The target was a putative two-component response regulator from Leptospira, possibly a single domain of it, with the sequence: MSIQALKHVLIVEDEEDIVEILRIALAFNSSYEVSFAKTGPEGLQKAIILQPDLILLDVLMPGMNGMELIEELKIFPETKNIPVAFITSRVLKNEILEYQKRGGIGVIEKPFAPLEISEKIQTLWEDFHHQ

The starting binder was a nanobody (VHH) of 119 residues: EVQLVESGGGLVQPGGSLTLSCAASGFTFSNYHMAWYRQAPGKKRELVAGILTSGRTGYMDSVKGRFTISRDNAKNSVYLQMNSLRAEDTAVYYCAAEYQPGGEDYDYWGQGTLVTVSS

Structure prediction before any mutation:
Amino acid sequence: MSIQALKHVLIVEDEEDIVEILRIALAFNSSYEVSFAKTGPEGLQKAIILQPDLILLDVLMPGMNGMELIEELKIFPETKNIPVAFITSRVLKNEILEYQKRGGIGVIEKPFAPLEISEKIQTLWEDFHHQ
Amino acid sequence: EVQLVESGGGLVQPGGSLTLSCAASGFTFSNYHMAWYRQAPGKKRELVAGILTSGRTGYMDSVKGRFTISRDNAKNSVYLQMNSLRAEDTAVYYCAAEYQPGGEDYDYWGQGTLVTVSS
Repeated sequence: MSIQALKHVLIVEDEEDIVEILRIALAFNSSYEVSFAKTGPEGLQKAIILQPDLILLDVLMPGMNGMELIEELKIFPETKNIPVAFITSRVLKNEILEYQKRGGIGVIEKPFAPLEISEKIQTLWEDFHHQ
Repeated sequence: EVQLVESGGGLVQPGGSLTLSCAASGFTFSNYHMAWYRQAPGKKRELVAGILTSGRTGYMDSVKGRFTISRDNAKNSVYLQMNSLRAEDTAVYYCAAEYQPGGEDYDYWGQGTLVTVSS
């Protein structure tokens, strides 16, 4: 197998209710571990130190938003090559094109189906590595 | 009642070593990622090292090769072995428990233990 296994996902999301839904939905996932950050700066720090395999960013966050965070991740040698996907309610065609321009590897639309989210994350990882 | 109790801080000379311990109670320890943070006077608190439920570890760049984080799920404890200590490592060190999916309120913090590295 030439595809690297997904072992650790960092999710950056400021809404407590969304974080709780993700915690519950991912509780039965045995394929990878999940870490959370509630702000852009916390997300950047955890990405640098913990070196996740994949980062999921909420676009709409107070302070440093997901679009700014992906730019910050590209500045640091430790994180510039970590694939980033967005989890967001903002999925108009022009918005999706902007995410791709910023280097995002995919988008998960909110609201998402809790029973499907673990597989959607895995599929994003596998699709990225098949390209 | 959730408790995280750090110990092992103290005064040490540059180049010396200390082992920090954090004993946890009141939650299912094996479900939590554990971390050590530090805060020096006048600076923001920063993540020093983390250890996931799988045992996977990560370190801030300035401590790589000098610090080792470990956990013992049977003793509900996390450790930070600090070697080759430098003056810039002087800080209050905090143990933190960070939620993994499946349960409770998601962050617990200890009271901190002071490490002073001085000639």

Residues were numbered sequentially along each chain, without an antibody numbering scheme. The site on the target comprised strand residues, including His8 and Glu33 to Phe36, two helical stretches, Val19 to Ala27 and Glu42 to Leu50, and loop residues such as Gln51 and Asp53. In the starting complex, the binder's CDR1 and CDR2 met the strands, CDR3 reached both helices, and the framework covered target Ile49.

All structures were computed, so every effect on binding described here is a prediction rather than a measurement. Each variant carried one replacement in the template, meaning the best design up to that point, and was compared with it.

## Thr57 to histidine

T57H, in CDR2, was predicted to strengthen binding. Neither threonine nor histidine kept a stable contact with the target, although elsewhere binder Tyr99 gained a hydrogen bond to target Arg23. The benefit may therefore have been indirect, since the contacts at position 57 did not explain it. His57 entered the template.

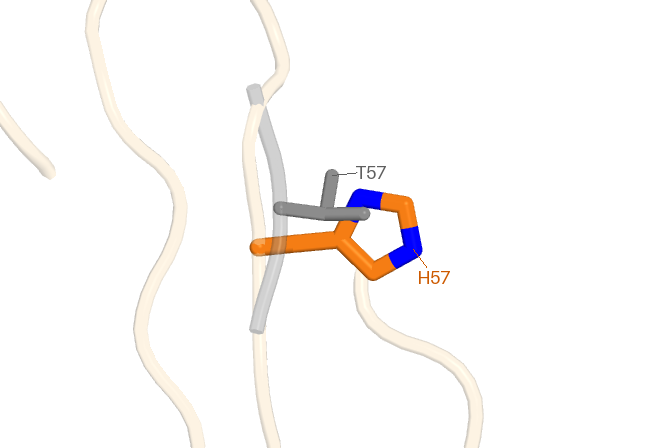
The T57H replacement, with the old side chain in gray and the new one in orange; target residues, blue in close-ups, were too distant to be drawn here. Dashes in these pictures mark polar contacts in a single prediction; a bond that most other predictions lack is treated as absent in the text.

## Leu52 to histidine

With L52H, also in CDR2, the modelled interaction became much weaker. Leu52 had rested against target His8 and Glu33, whereas the variant could not be placed reliably on the target. A polar, flat ring was probably a poor substitute for the aliphatic surface of leucine, which was retained.

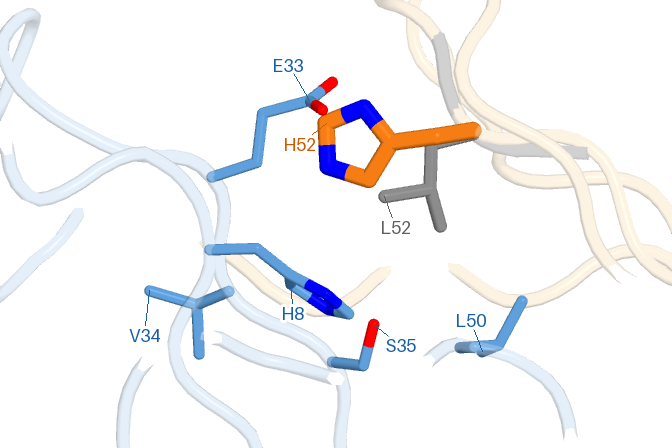
The L52H variant laid onto the template's pose, with target His8, Glu33, Val34, Ser35 and Leu50.

## Glu98 to tyrosine

The CDR3 variant E98Y was predicted to bind far more weakly. Glu98 had formed a salt bridge with target Lys46, and no dependable binding mode emerged with tyrosine. Loss of the charge pair was a likely cause, though the bulk of the ring may have contributed. The template kept its glutamate.

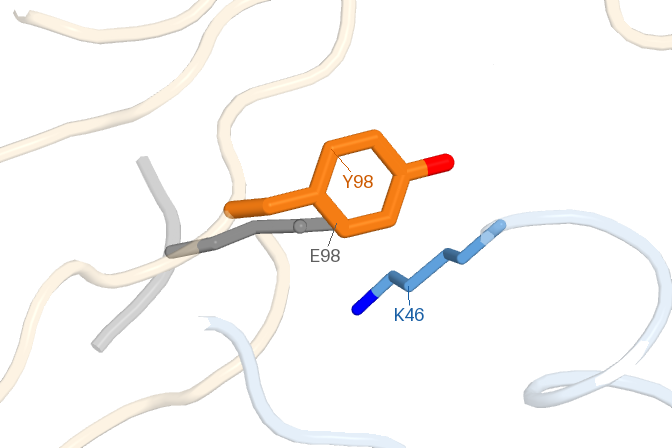
The E98Y replacement beside target Lys46.

## Gly58 to phenylalanine

G58F, in CDR2, was predicted to weaken binding greatly. Gly58 had only grazed target Ile49 and Leu50, and the position of the variant on the target was uncertain. Glycine presumably allowed a close approach to this helix that left no room for an aromatic ring, and it stayed in the template.

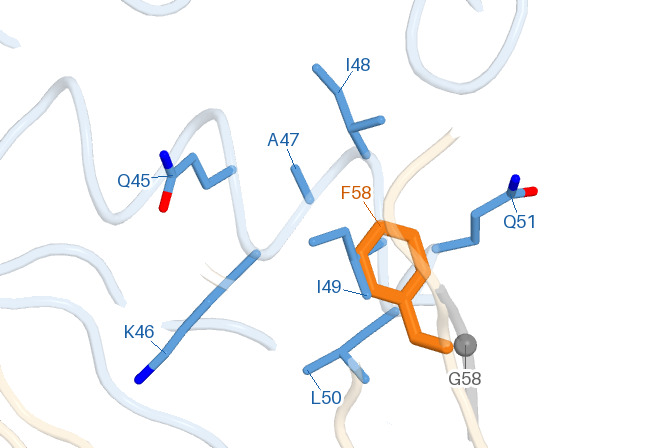
The G58F variant laid onto the template's pose, with target residues Gln45 to Gln51.

## Tyr99 to glutamate

The modelled interaction weakened sharply with Y99E in CDR3. Tyr99 had lain against target Val19, Arg23 and Phe36 and formed a hydrogen bond to Arg23. Although glutamate could in principle pair with that arginine, the variant gave no convincing complex and was set aside. This suggested that the partly nonpolar patch was poorly served by a carboxylate.

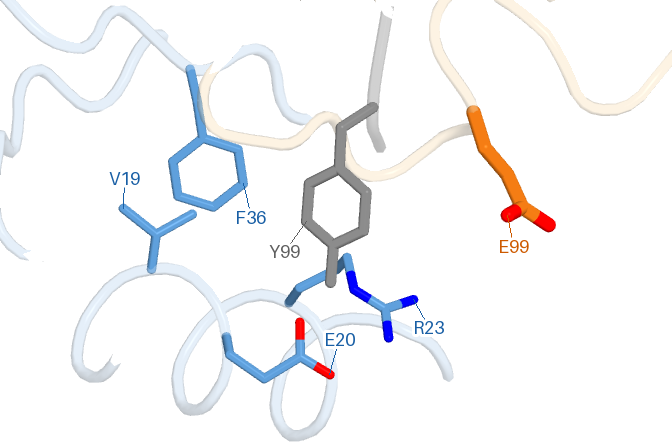
The Y99E replacement with target Val19, Glu20, Arg23 and Phe36.

## Tyr99 to leucine

At the same position, the Y99L variant was predicted to bind more tightly. Leucine kept the packing against target Phe36 but gave up the contacts with Val19 and Arg23, including the hydrogen bond. Taken with Y99E, this implied that a nonpolar partner for Phe36 mattered more than a polar link to Arg23, although the contacts did not show why leucine surpassed tyrosine. Leu99 was carried forward.

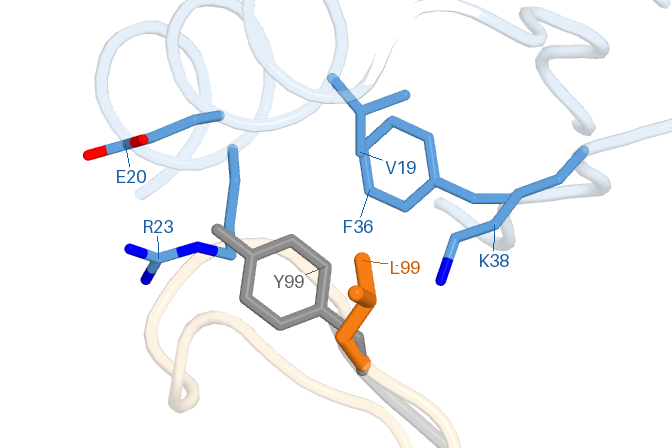
The Y99L replacement with target Val19, Glu20, Arg23, Phe36 and Lys38.

## Pro101 to leucine

P101L, in CDR3, was predicted to weaken binding substantially. Pro101 had nestled between a helix and a strand of the target, touching Arg23, Leu26, Val34 and Phe36. Leucine contacted Leu26, Ala27 and Val34, but no longer Arg23 or Phe36.

The effects spread further: binder Leu99 lost its packing with target Phe36, and binder Arg56 with target His8. Binder Glu98 was no longer close to the like-charged target Glu42, but this evidently did not compensate. The compact proline ring probably both fitted the surface and held the loop in shape, and it was retained.

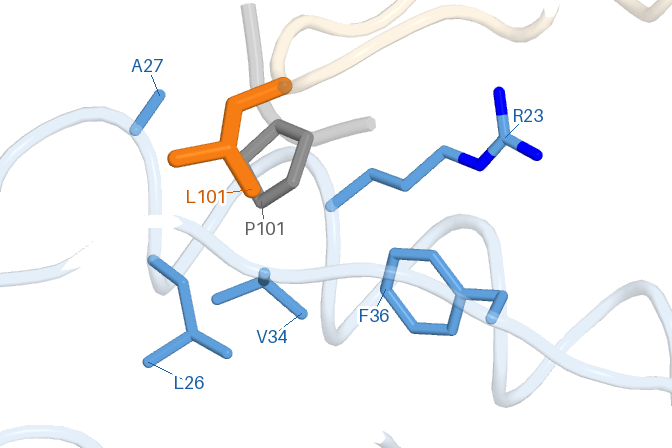
The P101L replacement with target Arg23, Leu26, Ala27, Val34 and Phe36.

## Asp105 to glutamate

With D105E, in CDR3, the modelled interaction grew stronger. Asp105 had made a salt bridge with target Arg23 while lying near the negative charge of target Glu20. Glutamate lost the bridge, remained near Glu20 and now packed against it. Its extra methylene may have improved the fit, but charge interactions alone would have suggested the opposite outcome. Glu105 joined His57 and Leu99 in the template.

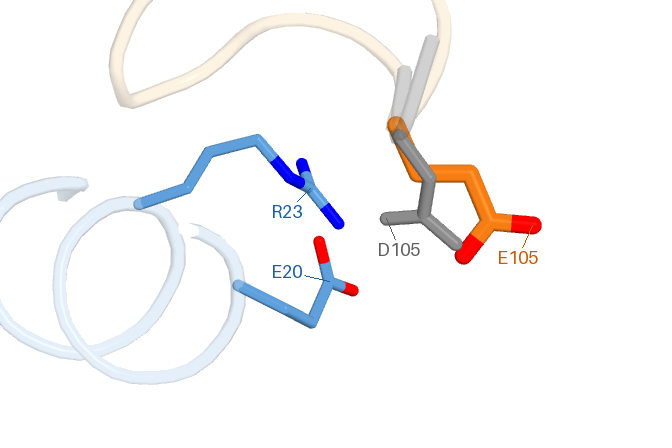
The D105E replacement with target Glu20 and Arg23.

## Gly102 to serine

The G102S variant, altered in CDR3, was predicted to bind much more weakly. Gly102 had made only glancing contact with target Arg23 and Ala27, yet with serine the binder found no well-defined placement. Glycine can adopt backbone angles that are unfavorable for other residues, so the loop may have needed that freedom, or simply the space. The template was unchanged.

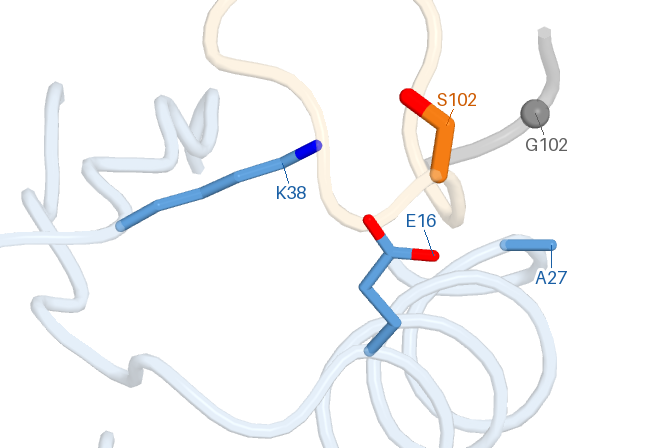
The G102S variant laid onto the template's pose, with target Glu16, Ala27 and Lys38.

## Ser54 to lysine

S54K, in CDR2, left predicted binding essentially unchanged. Ser54 had formed hydrogen bonds to target Glu33 through both backbone and side chain. Lysine preserved the backbone bond and lay along Glu33 without forming a salt bridge, while binder Arg56 gained a hydrogen bond to the backbone of target Leu50. These gains may have offset the lost hydroxyl, and Ser54 was kept.

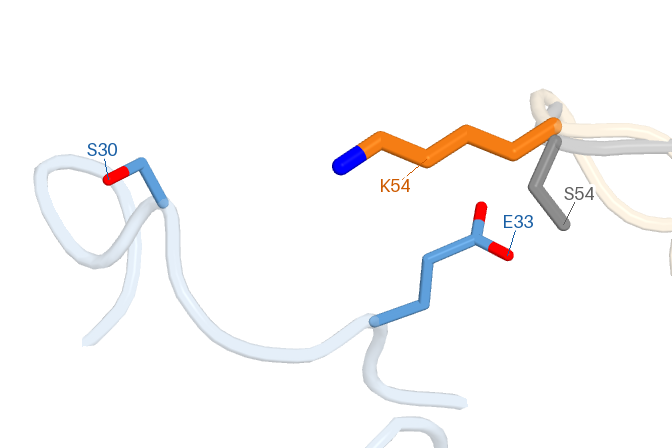
The S54K replacement with target Ser30 and Glu33.

## Leu52 to tyrosine

L52Y was predicted to weaken binding severely. In the current template, this CDR2 leucine touched target His8, Glu33 and Leu50, whereas the tyrosine variant lacked a trustworthy orientation. Histidine had behaved similarly, which suggested that the space suited a branched aliphatic side chain better than a ring bearing polar atoms. Leu52 again remained.

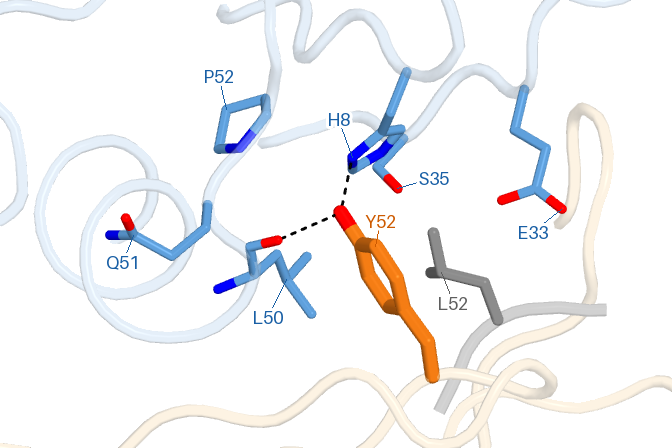
The L52Y replacement with target His8, Glu33, Ser35, Leu50, Gln51 and Pro52.

## Glu104 to aspartate

The CDR3 variant E104D was predicted to bind about as tightly as the template. Both acidic residues merely brushed target Arg23, so side-chain length appeared to matter little when the charge was preserved. The replacement was not adopted.

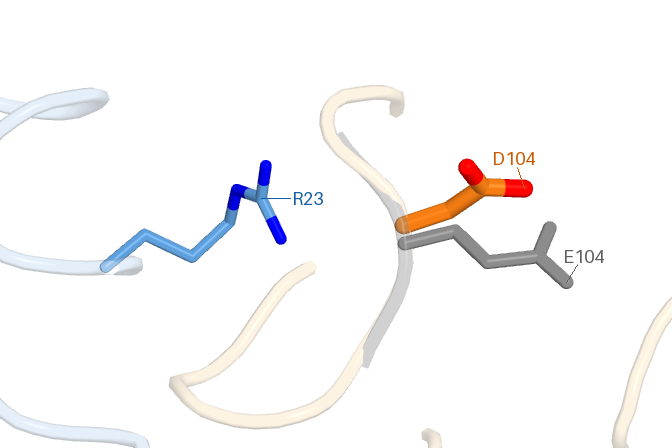
The E104D replacement beside target Arg23.

## Glu104 to tyrosine

With E104Y, the modelled interaction became far weaker. The marginal contact of Glu104 with target Arg23 gave way to a tyrosine with no persistent partner on the target. So small a change in contacts did not account for the effect, but the tolerance of aspartate pointed to a role for negative charge, or to a poor fit of the ring within the loop. Glu104 stayed in place.

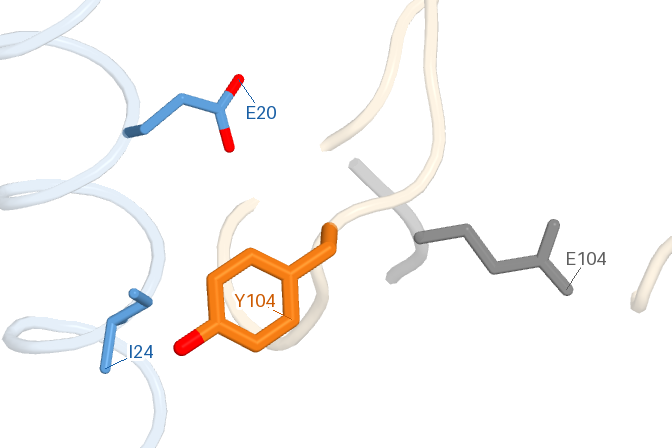
The E104Y replacement, with the template laid onto the variant's pose and target Glu20 and Ile24 drawn.

## Gly103 to phenylalanine

G103F, in CDR3, made no appreciable difference to predicted binding. Gly103 had formed a backbone hydrogen bond to target Arg23, whereas phenylalanine leaned on target Ala27 and Phe28, and the backbones of binder Gly102 and Glu104 took over hydrogen bonding to Arg23. Binder Leu99 lost its contact with target Phe36, and binder Glu105 was no longer close to target Glu20. The loop seemed to have exchanged one arrangement for a comparable one, and the template kept Gly103.

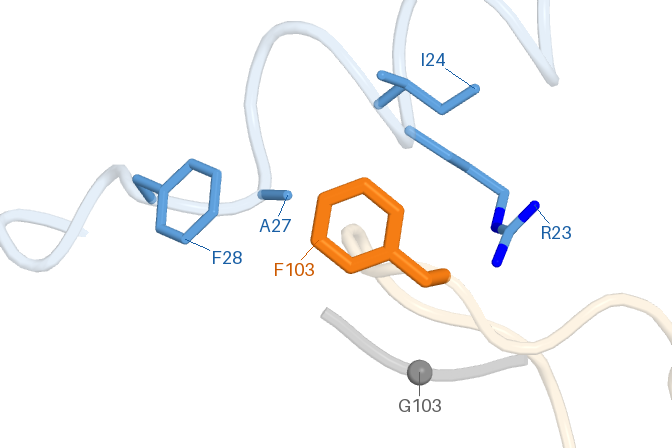
The G103F replacement, with the template laid onto the variant's pose and target Arg23, Ile24, Ala27 and Phe28 drawn.

## His33 to valine

The CDR1 variant H33V was predicted to bind far more weakly. Binder His33 had formed a hydrogen bond to the backbone of target Val34 and rested on Ser35, and no reliable complex was obtained with valine. Its short, nonpolar side chain could not supply that hydrogen bond, which plausibly explained the loss. His33 was retained.

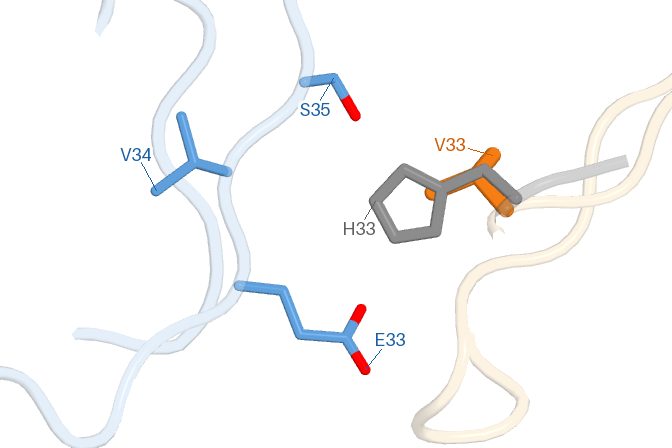
The H33V replacement with target Glu33, Val34 and Ser35.

## The preferred design and the needs of the site

The best design of the series, T57H+Y99L+D105E, was predicted to bind far more tightly than the starting nanobody. Its sequence was: EVQLVESGGGLVQPGGSLTLSCAASGFTFSNYHMAWYRQAPGKKRELVAGILTSGRHGYMDSVKGRFTISRDNAKNSVYLQMNSLRAEDTAVYYCAAELQPGGEEYDYWGQGTLVTVSS

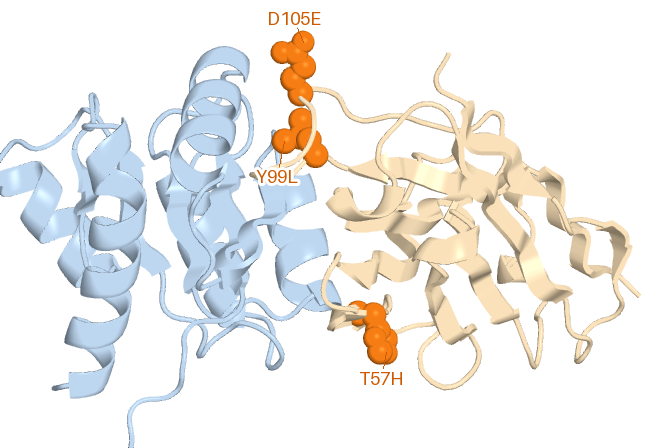
The whole final complex, with the target in pale blue, the binder in pale orange and the side chains of T57H+Y99L+D105E as orange spheres.

The predictions favored a binder that met the target's strands with hydrogen bonds and closely fitted packing. Binder His33 engaged the backbone of target Val34, binder Thr53 and Ser54 bonded to target Glu33, and the aliphatic Leu52 lay against target His8, Glu33 and Leu50. Salt bridges joined binder Arg56 to target Asp53 and binder Glu98 to target Lys46, while framework Leu47 and Met60 covered target Ile49. The roles of binder positions 47, 53, 56 and 60 rested on contacts alone, since none was varied.

In CDR3, the models preferred leucine at 99 against target Phe36, proline at 101, glycine at 102 and an acidic residue at 104. They also favored Glu105 and, in CDR2, His57, for reasons the contacts left unclear. Lysine at 54 and phenylalanine at 103 were tolerated without gain. The changes to avoid, according to these predictions, were rings at 52, 58, 98 or 104, a negative charge at 99, and loss of the hydrogen-bonding His33 or of either residue in the Pro101–Gly102 pair.